# Substitutions in a minibinder against a Mycoplasma DUF4143 domain-containing protein

The target sequence, possibly one domain of this protein, is: MLDLSPAKIQRDLNLYGLLFESLVIRDLKVYSRAMDAKIYHYQDYLDNEIDVVIELKDGDWCAFEIKLGSNKVDEAAGTLNKTISNIIKNNNRPPILKCVIVGFGNVIYKREDGILVVPINALKD

The starting minibinder, of 63 residues, is: DLPEFADRLLEATVEIAREQASGPDAERRIERAKELARELFRESGSPIEIIFGLILAIRVARQ

Predicted starting complex, target first:
Amino acid sequence: MLDLSPAKIQRDLNLYGLLFESLVIRDLKVYSRAMDAKIYHYQDYLDNEIDVVIELKDGDWCAFEIKLGSNKVDEAAGTLNKTISNIIKNNNRPPILKCVIVGFGNVIYKREDGILVVPINALKD
Amino acid sequence: DLPEFADRLLEATVEIAREQASGPDAERRIERAKELARELFRESGSPIEIIFGLILAIRVARQ
């Protein structure tokens, strides 16, 4: 009955990841609006990207990467730090929060590189 | 009373606040940030709202 080919499983996981990201961004937009903060996707001419930037009225900013599974955390953190390093080199202030939001993970922790890892499932009752 | 995950998030919030607070009132602002974070985490109705509690607490430490 169950016919779970590797290609179908990968496609389904990619779709679930995109849906998860969209839901997280939707919620981030709601709360950013309540704070009167700007929220946007960052991309520069060097193809560096940050999934979500939240920019506060005073110019402080937060950077987020959103992944479904915790197996993507190290990759996301590396990419995020690289992009932030390039932004800082261009005379911008460093972010006040660097965060990887994951859908499934074990614990909330701060990496040695300063990135906070927040598994959403750990925040539920 | 906060759940165990909230304790870890509060601990991370204080660590970030210490890294970013400066000046003669830094310790007082860190304590205010901790108190605010504890209140916001207790009252949050969704996982994403908790993250905004963290952001607000960090801002208090930076003032």

The site is a largely hydrophobic surface built from target helices (L28, Y31, M35, I120, L123) and strands (C62, F64, L97, I101, V118), with charges at D58, D60 and K110. Binder helix 3 covers much of it, while helix 1 meets target I108 and K110.

All structures and binding outcomes here come from a model, not from measurement. Each variant is made from and compared with the incumbent, the best design so far.

## P47S

P47S is predicted to impair binding greatly. Binder P47, at the start of helix 3, rests against target I120, L123 and K124. The variant cannot be placed confidently on the target, perhaps because serine lacks the ring's nonpolar surface and rigidity.

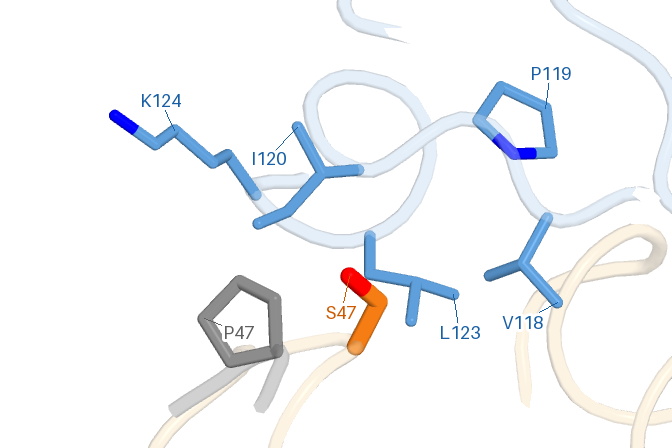
P47S near target I120, L123 and K124, with the old side chain gray, the new one orange and target residues blue. The close-ups each come from a single predicted structure, whose polar contacts are dashed; only those that persist from model to model count as bonds in the text.

## E49Q + F52H

E49Q + F52H is far inferior by the score. Binder E49 touches target Y31, while F52, a turn further along helix 3, sits among target L28, Y31, S32, M35 and I54. No reliable complex emerges. Histidine may be too polar for this patch, though neither substitution is tested alone.

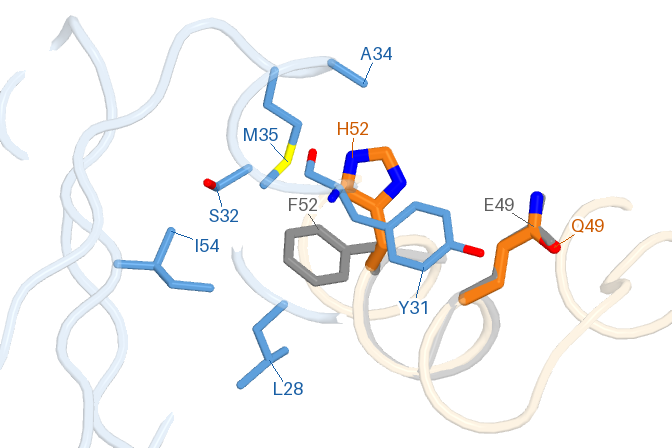
E49Q + F52H beside target L28, Y31, M35 and I54.

## E19T + F52M

Predicted binding is severely impaired by E19T + F52M. Threonine cannot keep the salt bridge from binder E19 in helix 1 to target K110, and methionine replaces a flat ring with a flexible chain. Either loss could explain why the binder's placement becomes uncertain.

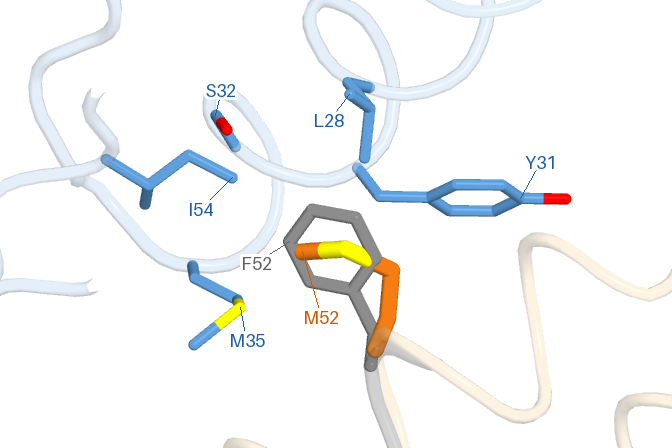
F52M among target L28, Y31, S32, M35 and I54.

## I16T

By the score, I16T is far inferior. In helix 1, packing against target K110 gives way to a hydrogen bond with it. Binder E15 also loses its salt bridge to that lysine, and binder S46 its hydrogen bond to target Y31. The new bond apparently cannot repay these losses.

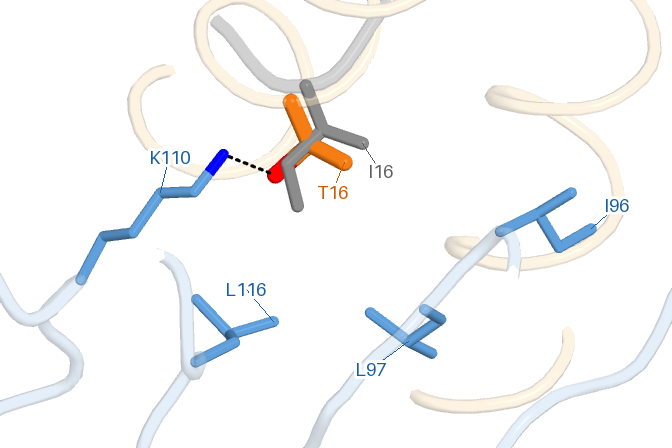
I16T with target I96, L97, K110 and L116.

## I55V

I55V is predicted to impair binding sharply. Binder I55, midway along helix 3, touches target L56 and C62, whereas valine touches target M35 and C62. The shorter side chain may leave a gap, although the contacts alone hardly explain so large an effect.

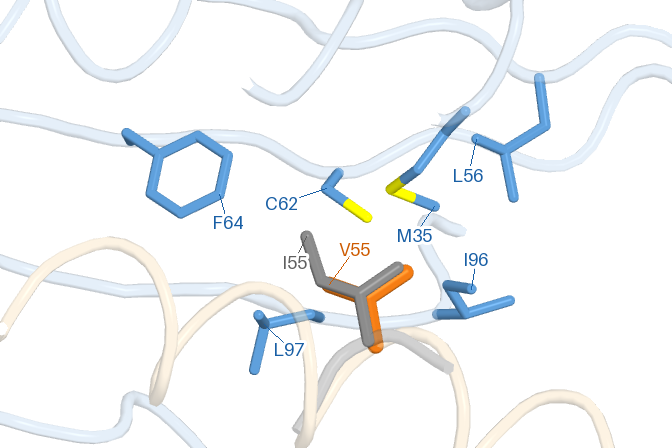
I55V amid target M35, L56, C62 and L97.

## E49R

The E49R variant is inferior by the score. Arginine lies against target Y31 as glutamate does, but the hydrogen bond from binder loop residue S46 to that tyrosine disappears. The longer, oppositely charged side chain may disturb the local geometry.

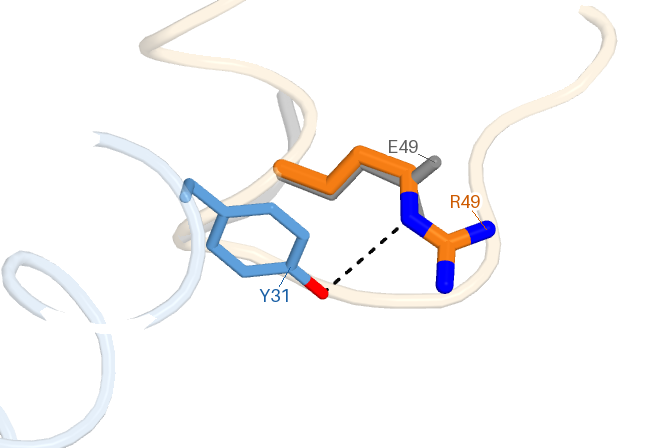
E49R next to target Y31.

## I48W

I48W impairs predicted binding. Tryptophan keeps this helix 3 position's contacts with target D27, L28 and Y31, reaches target V24, I101 and I120, and forms a hydrogen bond with D27. However, binder I51 loses target I101, and binder L56 loses target M35. The bulky ring seems to gain contacts at its neighbours' expense.

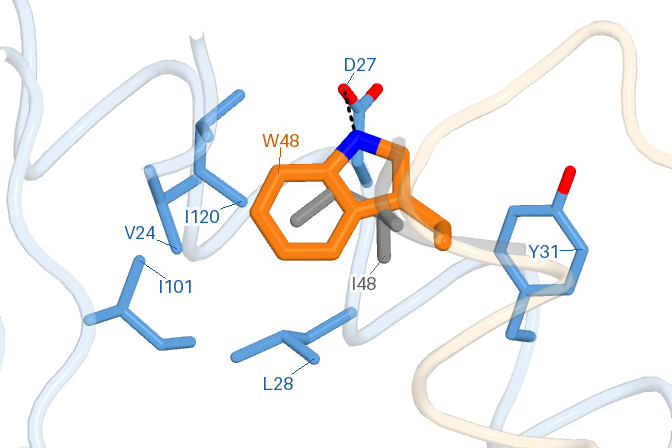
I48W with target V24, D27, L28, Y31, I101 and I120.

## E49N + R62Q

Together, E49N + R62Q are far inferior by the score, and yield no dependable binding mode. Asparagine shortens the side chain beside target Y31. Binder R62, late in helix 3, touches target I96 and pairs with target D60, a salt bridge that neutral glutamine cannot make. Either change may be responsible.

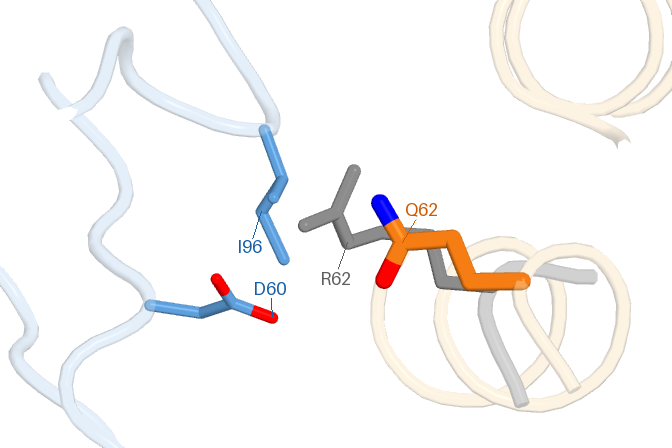
R62Q near target D60 and I96.

## F5M + L54Q

A large impairment of binding is predicted for F5M + L54Q. Binder F5 in helix 1 contacts target I108, A122 and L123, and binder L54 in helix 3 contacts target L97. The new complex is too uncertain to interpret, but losing an aromatic ring and adding a polar amide could each disrupt hydrophobic packing.

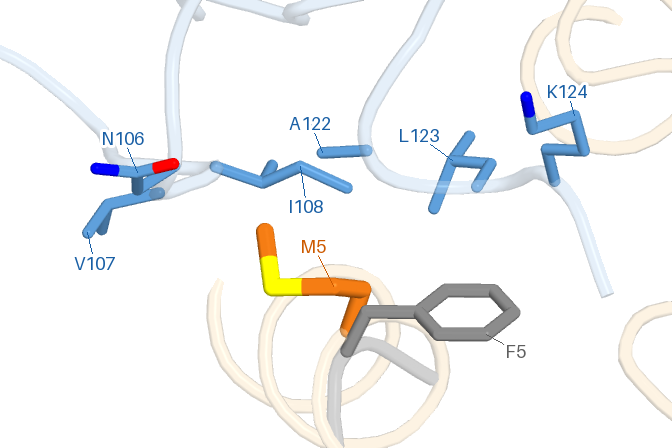
F5M beside target I108, A122 and L123.

## E49N + F52K

E49N + F52K is also far inferior by the score, and the model settles on no trustworthy arrangement. Burying lysine's charge near target L28 and M35 would probably be costly, although the change beside target Y31 may contribute.

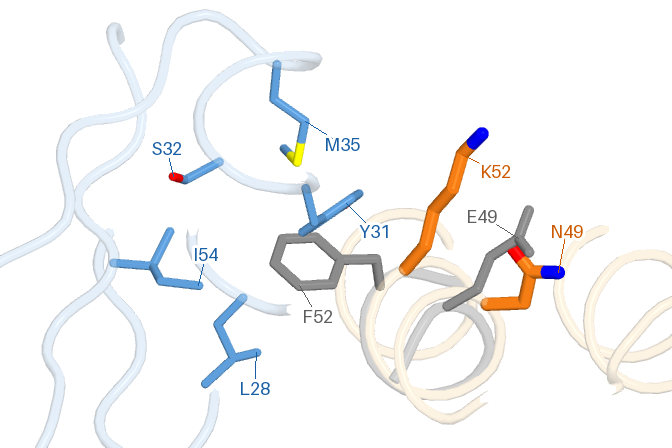
E49N + F52K with target L28, Y31, M35 and I54.

## I50F

I50F is predicted to improve binding and becomes the incumbent. Both side chains at this helix 3 position lie against target L123. The broader ring may cover that leucine more fully, but no new partner explains the gain.

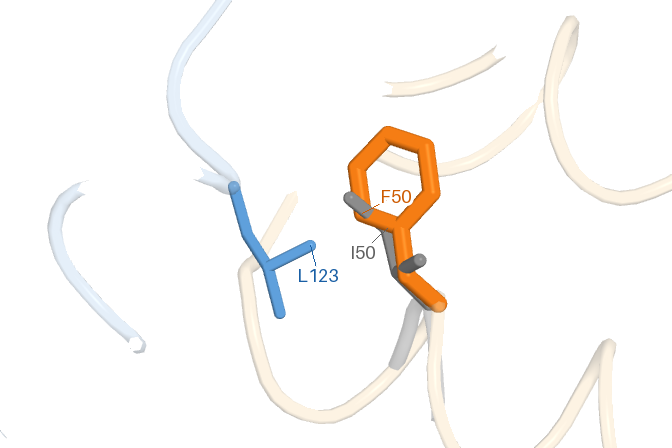
I50F against target L123.

## L54A + R59K

Added to I50F, L54A + R59K is superior by the score, and both substitutions are carried forward. Alanine gives up target L97 and has no stable partner. Binder R59 touches target L56 and forms a salt bridge with target D58; lysine keeps both, adds packing on target D60 and I96, and bridges to D60 too.

Elsewhere, binder L9 and I51 pick up target L116 and V118, respectively, and binder Q20 gains a hydrogen bond to the backbone of target I96. Binder I55, I58 and R62 lose packing on target L56, L97 and D60, respectively. Lysine plausibly suits the acidic loop, and alanine may let the helix settle, but their contributions cannot be separated.

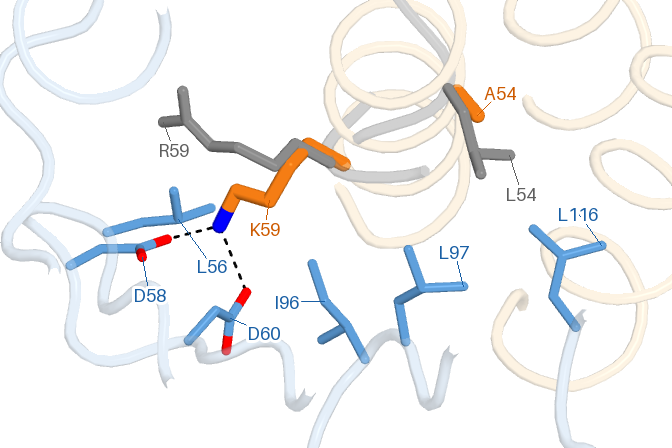
L54A + R59K with target L56, D58, D60, I96 and L97.

## R8Q

R8Q leaves predicted binding essentially unchanged and is not retained. Glutamine preserves this helix 1 position's contact with target V107, and adds packing on target I108 and a hydrogen bond to its backbone. The bond may merely replace one with water.

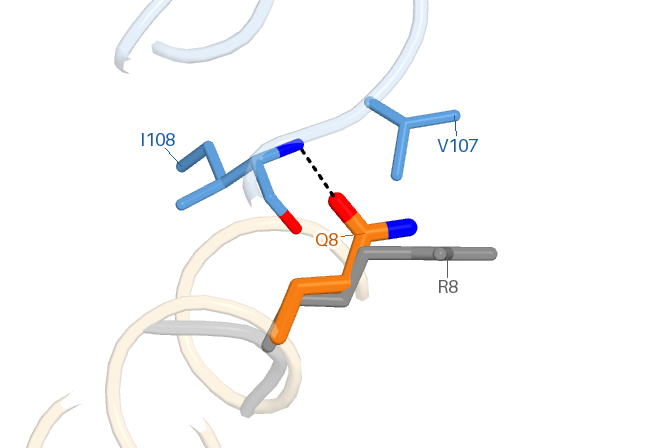
R8Q alongside target V107 and I108.

## L9S

L9S is inferior by the score. Binder L9 in helix 1 spans target I108 and L116, whereas serine reaches only I108. Binder I48 gains target I120, but binder S46 loses its hydrogen bond to target Y31. Reduced hydrophobic coverage is a likely cause.

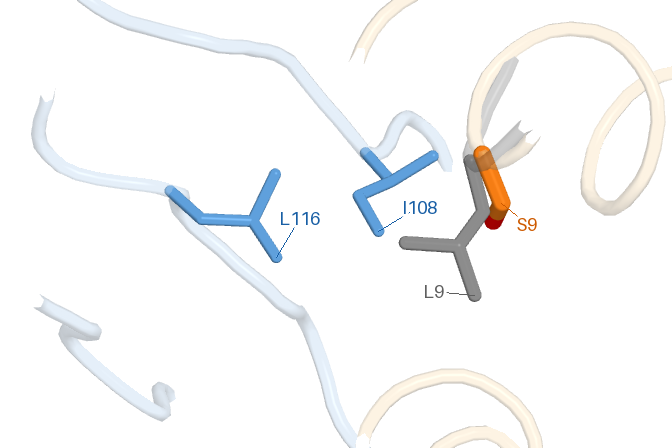
L9S near target I108 and L116.

## E4D + R62K

E4D + R62K is about level by the score, so the incumbent stays. Neither acid at binder position 4 holds a lasting target contact. Lysine, like arginine, touches target I96 and pairs with target D60, suggesting that either cation serves. It adds packing on D60, while binder Q20 loses its hydrogen bond to target I96.

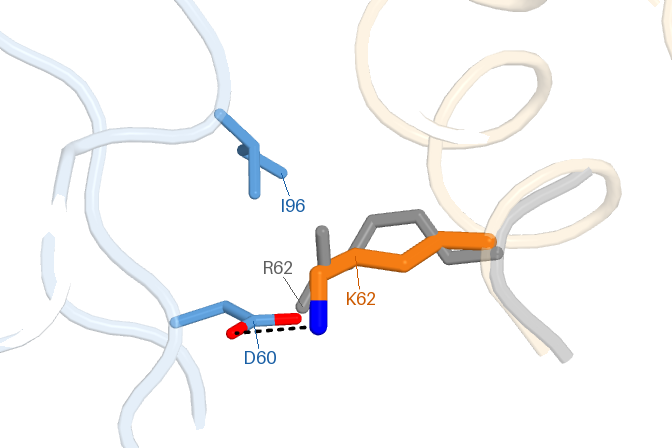
R62K beside target D60 and I96.

## A12P

A12P is predicted to impair binding severely. Binder A12 only grazes target K110 and L116, while proline presses on target Y109 and K110. Binder I16, I48 and F50 gain contacts, but binder F5 loses target I108, A122 and L123. Proline lacks a backbone hydrogen-bond donor and probably distorts helix 1, displacing F5.

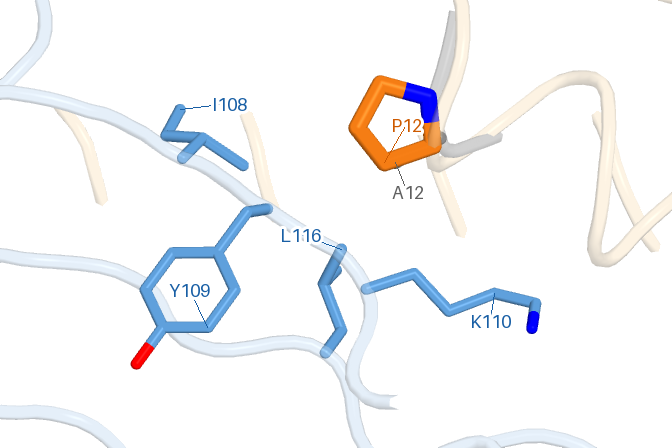
A12P with target I108, Y109, K110 and L116.

## I50F + L54A + R59K

The best design overall carries I50F + L54A + R59K. It is far superior to the start by the score, and its interface is predicted with confidence.

Its sequence is: DLPEFADRLLEATVEIAREQASGPDAERRIERAKELARELFRESGSPIEFIFGAILAIKVARQ

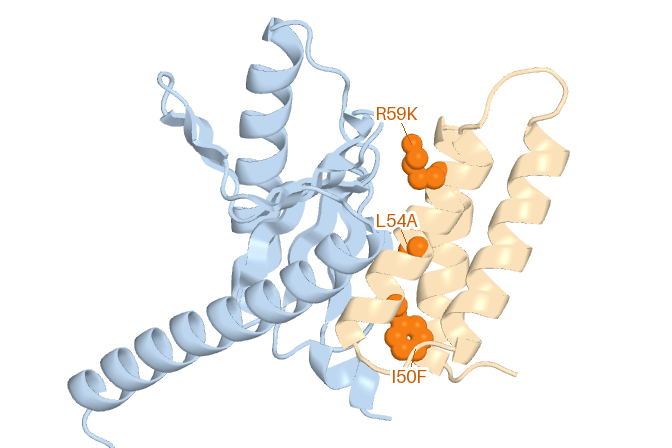
The final complex, with the target pale blue, the binder pale orange and the I50F + L54A + R59K side chains as orange spheres.

The predictions favor a closely fitted hydrophobic face on binder helix 3: proline at 47, isoleucine at 48 and 55, and phenylalanine at 50 against target L123. Binder I51, F52 and F5 also carry the modelled interface, though I51 is never varied and the two phenylalanines change only in paired substitutions. On helix 1, nonpolar L9 and I16 are preferred to small polar replacements.

Around this core, the favored design places binder cations at 59 and 62 by the target's D58 and D60 loop, with K59 accompanied by a small A54. It retains binder E19 opposite target K110, and binder S46 and E49 at target Y31. The predictions argue against proline within helix 1, tryptophan at 48, arginine at 49, valine at 55 and, less certainly, polar side chains at 52. Added contacts are not expected to help when they displace existing packing.